# A nanobody against a Thermofilum nucleotidyltransferase domain

A tryptophan, followed directly by a second one in the same loop, marks this site on a nucleotidyltransferase domain-containing protein from Thermofilum sp. A helix face and a strand edge complete the surface. All structures and effects on binding described here are computed predictions, not measurements.

Target sequence: MEILVEAVKTVFGEGAEVYVFGSAVEGKLTVDSDVDIAIILEEPPRASREKSRLLSRLWKVMEEKGVPWWYPFEIHLLTKEELSLLEGAKLVRVL

Starting nanobody: QVQLQESGGGLVQAGGSLRLSCAASGRGFTIYGMGWFRQAPGKEREFVAAVDLDRGRIYNADSVKGRFTISRDNAKNTVSLQMNSLKPEDTAVYYCAARAFDYDTGIAKLYWGQGTQVTVSS

Backbone model:
């Protein structure tokens, strides 16, 4: 988790927020579970191509810090408004 | 969302060879890397091989080094696994995986195929 947080700061800047949700925080982990991550941006890029470039950089930074590329993160880039759609779920802030 | 389809599995005698293929499809997505995992009955899914699609870096599990070769095909979003010198312990369901971002869902993760059976008889 610390490597992910550092990578998010590097790629998205200090203003980004990070939450963990889903089975990891609900005590329902299985061997096939992803770790659900929400990265919250005030003004995320609108274009999918720009989002994909930022995500490419995020994965590269994490890989350089020793995270295997097959690590089972599930990453959502969201606004604060979109995060509110998840407020029925348990969220744990980590940045 | 992005979908992966494996092909090329089957029954082969020990010492033989098989070539698996995996193709990605969908309305809009970016693939960052593709790879293969396998799961034998009663065992956990284990990593086999992967390739980054931007730089072409290749990763291999120690158990398959020198026997299996992962490669990307000229067609985009396709990866192959050449499996040589097969052993009975290579028997498993082989899953294609893609590290990808799906534009419709907005989710970046490993996406998985349905799997293809490889059976190596002695």
């Amino acid at each position: 988790m610390e490597i992910l947080v550092e990578a998010v700061k590097t790629v998205f800047g200090e203003g980004a927020e990070v939450y963990v949700f889903g089975s990891a925080v609900e005590g329902k982990l299985t061997v096939d579970s992803d770790v659900d991550i929400a990265i919250i941006l005030e003004e995320p890029p609108r274009a999918s191509r720009e989002k994909s470039r930022l995500l490419s950089r995020l994965w590269k930074v994490m890989e350089e810090k020793g995270v295997p590329w097959w690590y089972p993160f599930e990453i959502h880039l969201l606004t604060k408004e979109e995060l509110s759609l998840l407020e029925g779920a348990k969220l744990v802030r980590v940045l | 969302q992005v979908q992966l389809q494996e092909s090329g599995g089957g029954l082969v005698q020990a010492g033989g060879s098989l070539r698996l293929s995996c193709a990605a499809s969908g309305r809009g997505f970016t693939i960052y890397g593709m790879g293969w995992f396998r799961q034998a009955p009663g065992k956990e899914r284990e990593f086999v091989a992967a390739v980054d699609l931007d730089r072409g870096r290749i990763y291999n599990a120690d158990s398959v080094k020198g026997r299996f070769t992962i490669s990307r095909d000229n067609a985009k979003n396709t990866v192959s696994l050449q499996m040589n010198s097969l052993k009975p312990e290579d028997t498993a369901v082989y899953y294609c995986a893609a590290r990808a971002f799906d534009y419709d869902t907005g989710i970046a993760k490993l996406y998985w195929g349905q799997g293809t059976q490889v059976t190596v008889s002695s």

Numbering is sequential along each chain, not by an antibody scheme. At the start, the binder's framework and CDR2 lie against the target's Trp69 and Trp70, CDR1 meets the helix, and CDR3 spans helix and strand. Each candidate is built on the best design so far and compared with it.

## The CDR2 rim and CDR3

The first mutation is R55L, at a CDR2 arginine that only grazes target Lys60. The candidate ranks about the same and is not kept. Leucine finds no lasting contact, so this position seems to contribute little.

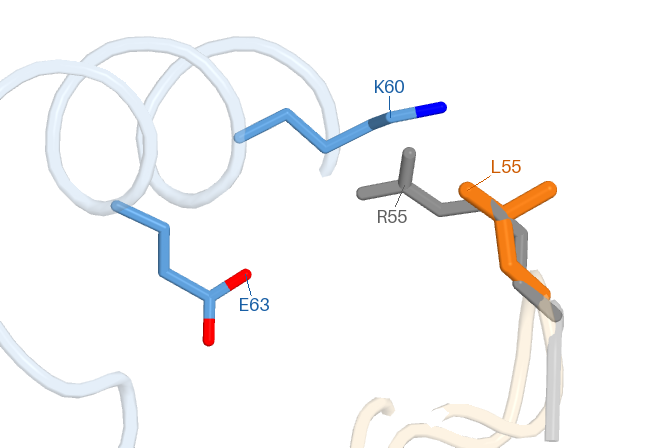
R55L near target Lys60 and Glu63, with the old side chain in gray, the new one in orange and target residues in blue. In every panel, a dashed line is a polar contact in that particular model; only those that persist from model to model count as bonds in the text.

I107F changes a CDR3 isoleucine that rests on Glu74 and His76 of the target strand. Predicted binding is far worse. Phenylalanine keeps His76 but loses Glu74, suggesting that a broad ring fits here less well than a compact, branched side chain.

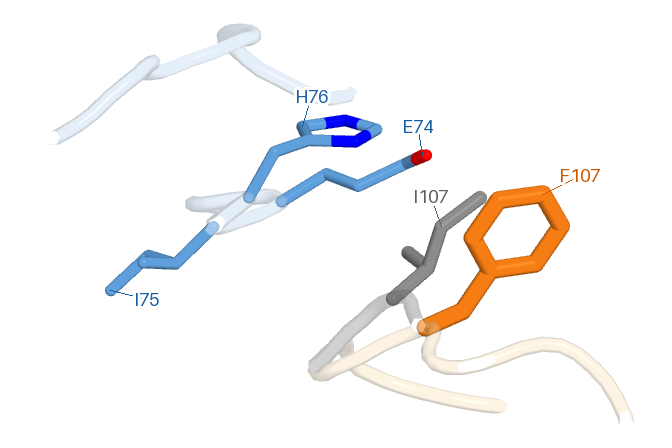
I107F beside target Glu74, Ile75 and His76.

Y59A+F101R alters both sides of the interface. Binder Tyr59 hydrogen-bonds to target Glu63 and packs on Trp70, while binder Phe101 covers target Ser48, Lys51, Ser52 and Leu55. This candidate ranks far lower, and the complex cannot be placed with confidence. Removing the tyrosine ring or bringing a positive charge near Lys51 could each be responsible.

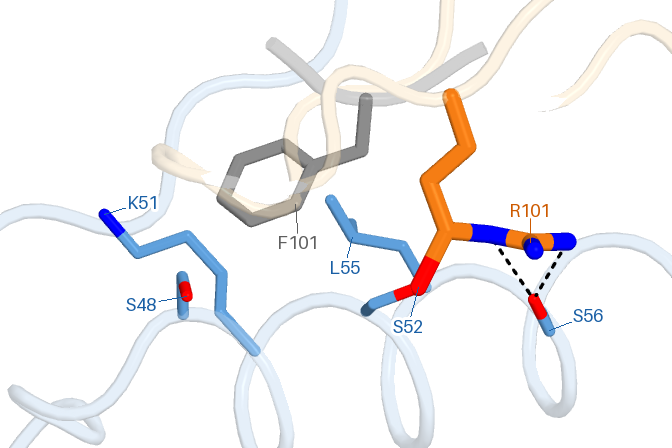
F101R with target Ser48, Lys51, Ser52, Leu55 and Ser56.

## Facing Trp69

G35Y puts a ring on a CDR1 glycine that makes only glancing contact with target Trp69. The design is predicted to bind worse. The tyrosine does pack on Trp69, and binder Lys109 gains a salt bridge to target Asp34, so the contacts do not explain the drop. Crowding is one possibility.

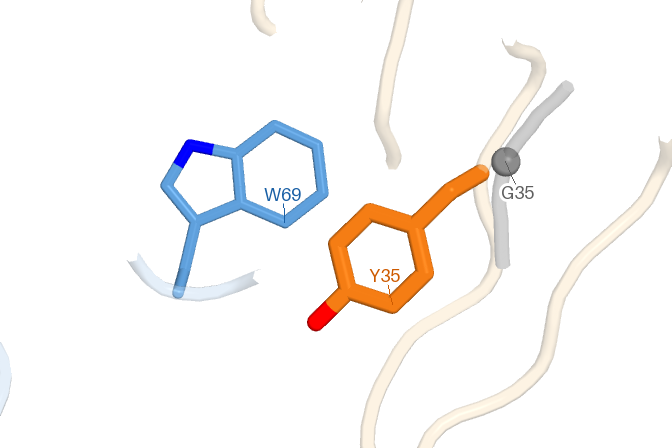
G35Y next to target Trp69.

G35S+R99N changes the same glycine along with CDR3 Arg99, which lies against target Trp59 and Trp69. The pair ranks higher and becomes the best design so far. Binder Ser35 brushes Trp69 and Trp70, Asn99 packs on Trp69 and hydrogen-bonds to its backbone, and binder Tyr32 now reaches Trp59. Small polar groups may settle well against this loop, but the gain cannot be assigned to either mutation.

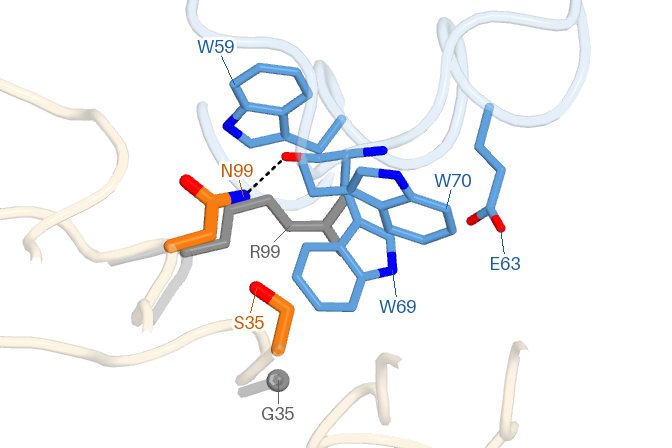
G35S+R99N among target Trp59, Glu63, Trp69 and Trp70.

## CDR3 across the helix and strand

In F101Y+L110I, the binder's ring on the helix gains a hydroxyl, and its leucine against target Trp70 becomes isoleucine. The result ranks lower. Both residues keep their partners, so the contacts offer no clear cause.

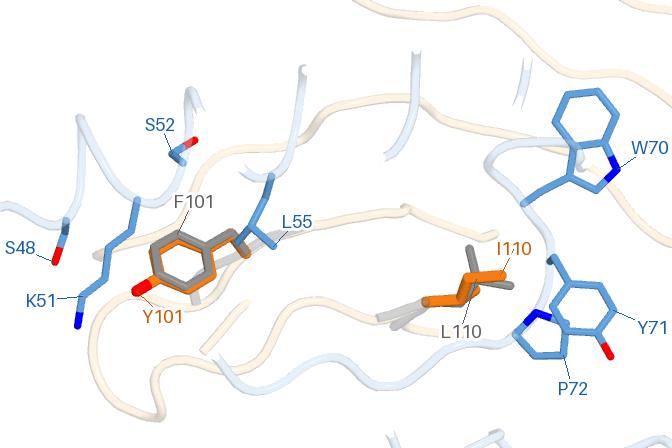
F101Y+L110I with target Lys51, Ser52, Leu55 and Trp70.

I107T returns to the isoleucine lying on target Glu74 and His76. Predicted binding is worse. Threonine touches both residues, but binder Thr30 loses a hydrogen bond to target Ser52. Threonine offers less nonpolar surface, so together with the phenylalanine result this suggests that both shape and hydrophobicity matter here.

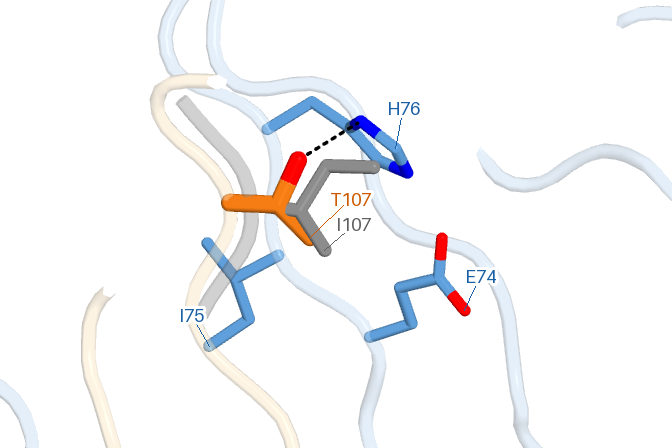
I107T against target Glu74, Ile75 and His76.

Y103L+L110I replaces binder Tyr103, which rests on target Ser48, and again Leu110, which rests on Trp70. The candidate ranks far lower. Leu103 stays on Ser48 and adds a backbone hydrogen bond, but Ile110 shifts from Trp70 to target Pro72. Binder Ala108 leaves target Leu55, and the Thr30 hydrogen bond disappears. CDR3 may sit less snugly, though neither mutation is isolated.

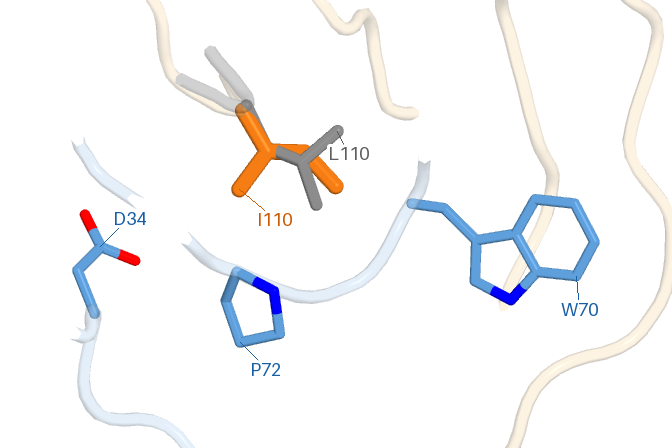
L110I near target Asp34, Trp70 and Pro72.

N99R+A108S restores arginine where the binder's asparagine bonds to the Trp69 backbone. It also adds a hydroxyl to Ala108, which touches target Leu55 and pairs backbone to backbone with Ile75. This design is predicted to bind better, and both mutations are carried forward.

Arg99 now packs on Trp59 and Trp69 and hydrogen-bonds to the target backbone at Trp69, Tyr71 and Phe73. Ser108 keeps the strand pairing but loses the Leu55 contact. Arginine's long arm and flat, donor-rich tip plausibly suit aromatic rings bordered by backbone carbonyls. The starting arginine lacked these bonds, however, so the serines at binder positions 35 and 108 may help position it.

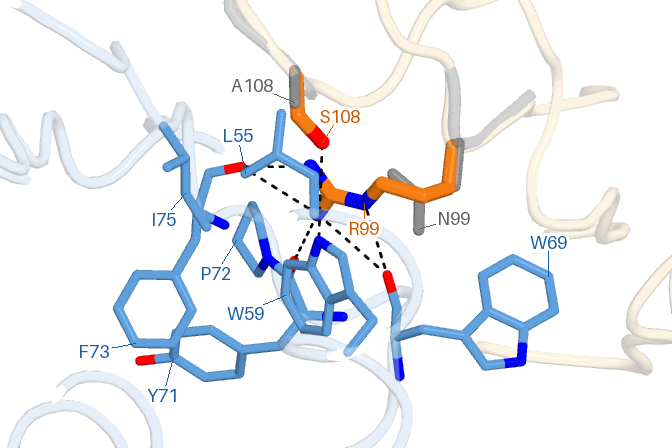
N99R+A108S with target Leu55, Trp59, Trp69, Tyr71, Phe73 and Ile75.

## The helix face and the tryptophan loop

T30E+Y103D introduces acids at binder Thr30, hydrogen-bonded to target Ser52, and Tyr103, packed on Ser48. The ranking hardly moves, and the pair is not kept. Glu30 only skims Ser52, while Asp103 bonds to Ser48 through its backbone. Neither original side chain appears essential, unless the effects cancel.

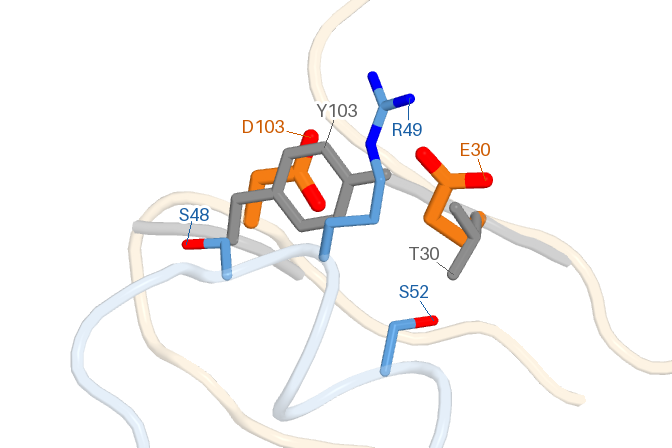
T30E+Y103D near target Ser48, Arg49 and Ser52.

A50E+F101T changes a CDR2 alanine tucked against target Trp69 and Trp70, together with the phenylalanine on the helix. It is predicted to bind far worse. Binder Glu50 loses Trp70 and sits close to target Glu63, while Thr101 retains only Leu55. Charge repulsion and reduced helix coverage are both plausible causes.

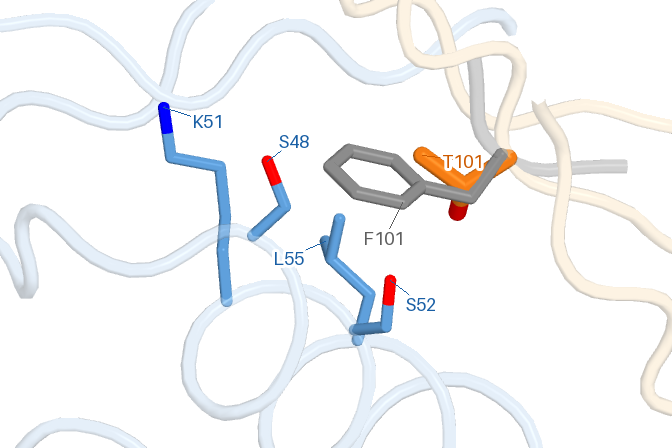
F101T facing target Ser48, Lys51, Ser52 and Leu55.

R99G+Y103V removes the arginine that spans target Trp59, Trp69 and the loop backbone, and shrinks the tyrosine on Ser48. The candidate ranks far lower. Val103 still touches Ser48, but Gly99 scarcely reaches Trp69 and makes none of the arginine's hydrogen bonds. The emptied position 99 is the likelier cause, although it is not tested alone.

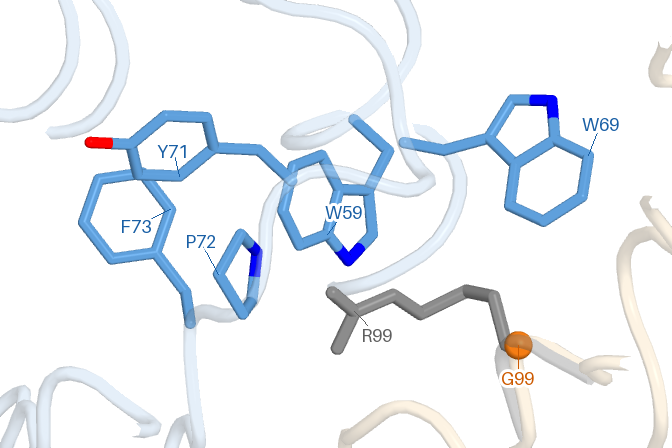
R99G with target Trp59, Trp69, Tyr71, Pro72 and Phe73.

## The edges of CDR2 and CDR3

R55L is tried on the updated design, where binder Arg55 has no persistent target partner. Predicted binding is essentially unchanged, and arginine stays. Leucine again finds nothing to hold, as expected of a peripheral position.

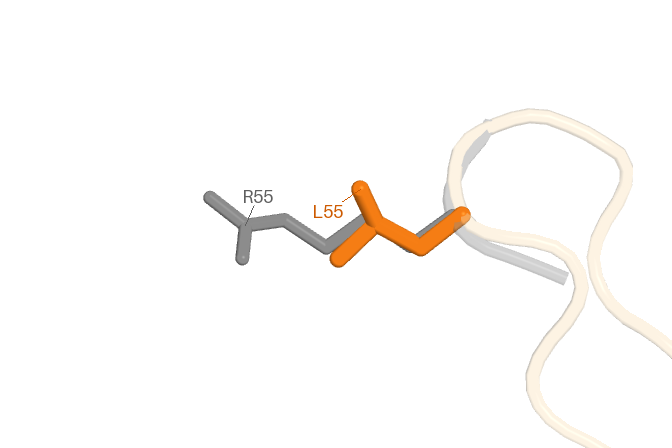
R55L, with no target residue close enough to be drawn.

L110V shortens the binder leucine that contacts target Trp70 and Pro72. It ranks level with the best design so far and is not adopted. Valine keeps Trp70 and gives up Pro72, which suggests the latter contact is dispensable. Since this branched residue is tolerated, branching alone is a poor explanation for the earlier L110I pairs.

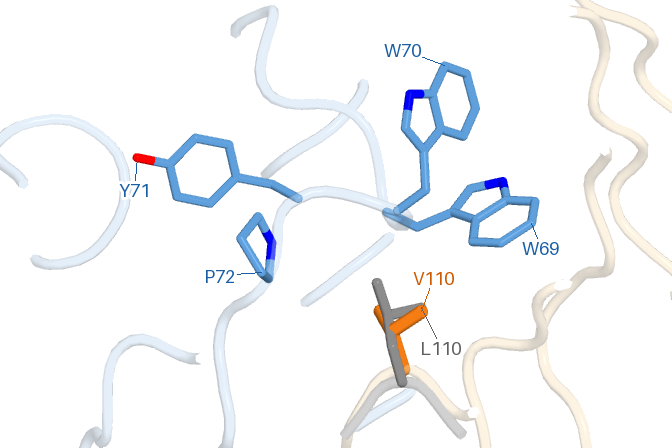
L110V beside target Trp69, Trp70, Tyr71 and Pro72.

Y103W enlarges the binder's ring on target Ser48. The candidate ranks about the same, so tyrosine remains. Tryptophan touches the same serine and no new partner, so its extra surface probably goes unused.

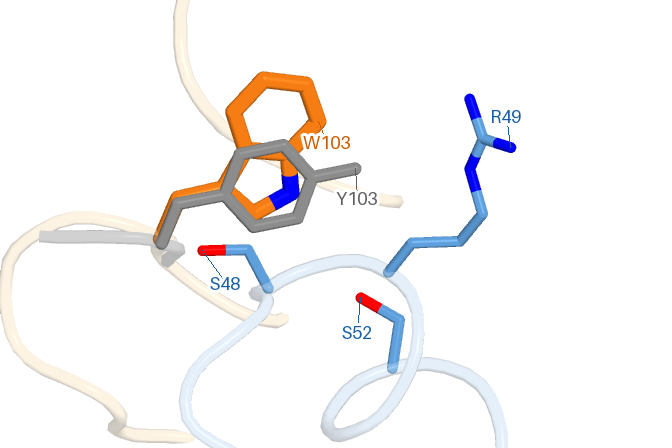
Y103W near target Ser48, Arg49 and Ser52.

## Around Leu55 and Trp59

Y32H+S108L changes CDR1 Tyr32, which packs on target Ser56, Trp59, Lys60 and Trp69, and CDR3 Ser108, whose backbone pairs with Ile75. Predicted binding is far worse. His32 hydrogen-bonds to target Ser52 and Ser56 but loses the tryptophans and Lys60. Leu108 keeps the pairing and adds packing on Leu55 and Trp59. Lost aromatic packing, added bulk or both may be to blame.

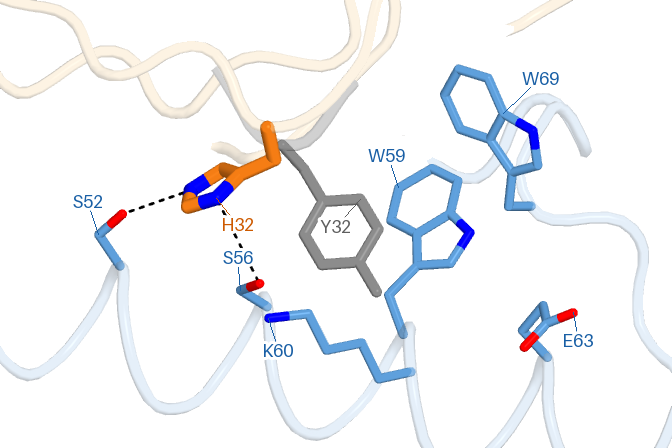
Y32H among target Ser52, Ser56, Trp59, Lys60, Glu63 and Trp69.

S108I changes that strand-pairing serine by itself. The design ranks far lower. Isoleucine preserves the backbone bond and packs on target Leu55, Trp59 and Ile75, but binder Tyr32 loses Trp59 and Lys60, and Thr30 loses its bond to Ser52. As with leucine, a large side chain here seems to gain local contacts while disturbing the wider fit.

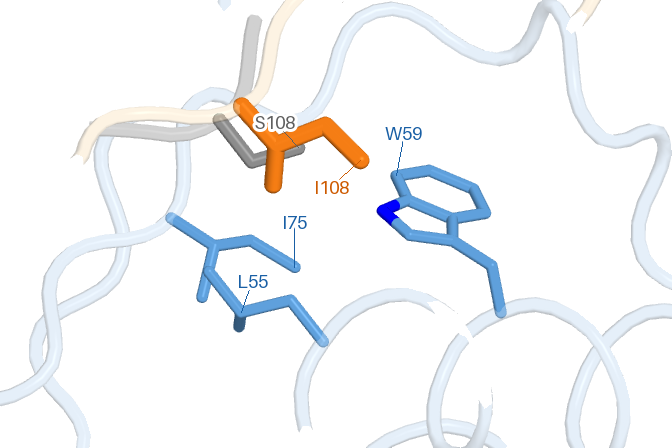
S108I against target Leu55, Trp59 and Ile75.

F101N exchanges the binder's ring over target Ser48, Lys51, Ser52 and Leu55 for a small amide. The candidate is predicted to bind better and is kept. Asn101 packs on Ser52 and Leu55, with a backbone hydrogen bond to Ser52 and a side-chain bond to Ser56. Binder Tyr32 gains contacts with the Lys60 backbone and Glu63, while Tyr103 leaves Ser48. The amide probably suits this serine-rich face because it reaches a polar partner that threonine and the aromatic residues did not bond to.

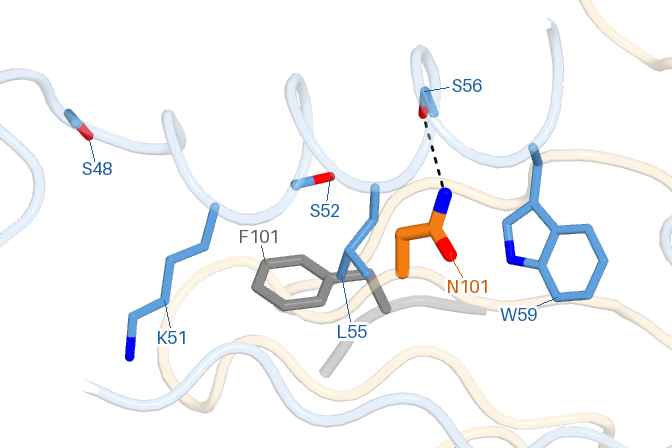
F101N with target Ser48, Lys51, Ser52, Leu55, Ser56 and Trp59.

## The resulting complex

The best design overall carries G35S+F101N+A108S. It ranks far higher than the starting nanobody, and its interface is predicted with confidence.

Final nanobody: QVQLQESGGGLVQAGGSLRLSCAASGRGFTIYGMSWFRQAPGKEREFVAAVDLDRGRIYNADSVKGRFTISRDNAKNTVSLQMNSLKPEDTAVYYCAARANDYDTGISKLYWGQGTQVTVSS

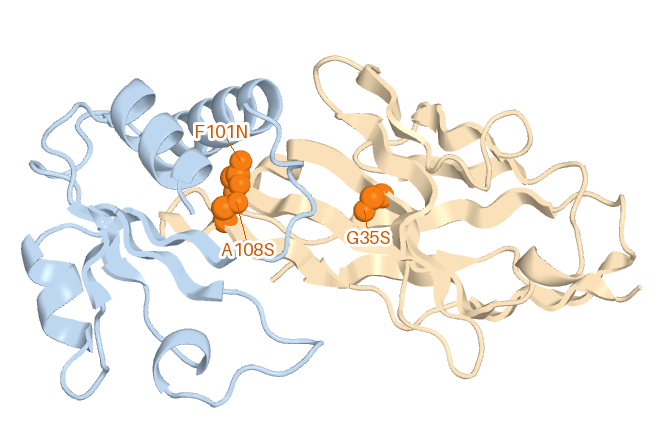
The whole final complex, with the target in pale blue, the binder in pale orange and side chains that differ from the start as orange spheres.

## What this target wants

The predictions favor a binder that encloses the target's tryptophans. Binder Arg99 and Tyr32 pack on Trp59 and Trp69, with the arginine also bonding to the loop backbone. Binder Phe37, Phe47, Ala50, Tyr59 and Leu110 cover Trp70, and valine can stand in at 110. Position 35, facing Trp69, does best when small.

Along the strand, the predictions favor isoleucine at binder position 107 and a small residue at 108. In the final model, Ser108 pairs with target Ile75, packs on Leu55 and hydrogen-bonds to Trp59. On the helix, asparagine at binder position 101 is preferred for its bonds to Ser52 and Ser56. Binder positions 30, 55 and 103 tolerate some substitutions, although Arg55 ends up in a salt bridge with target Glu63 and Tyr103 bonds to target Arg49.

The clearest changes to avoid are bulk at binder positions 35 and 108, and phenylalanine or threonine at 107. An acid at 50, glycine at 99, histidine at 32, alanine at 59 and isoleucine at 110 are also suspect, though each is seen only in a pair. Here, added contacts are no guarantee of better predicted binding.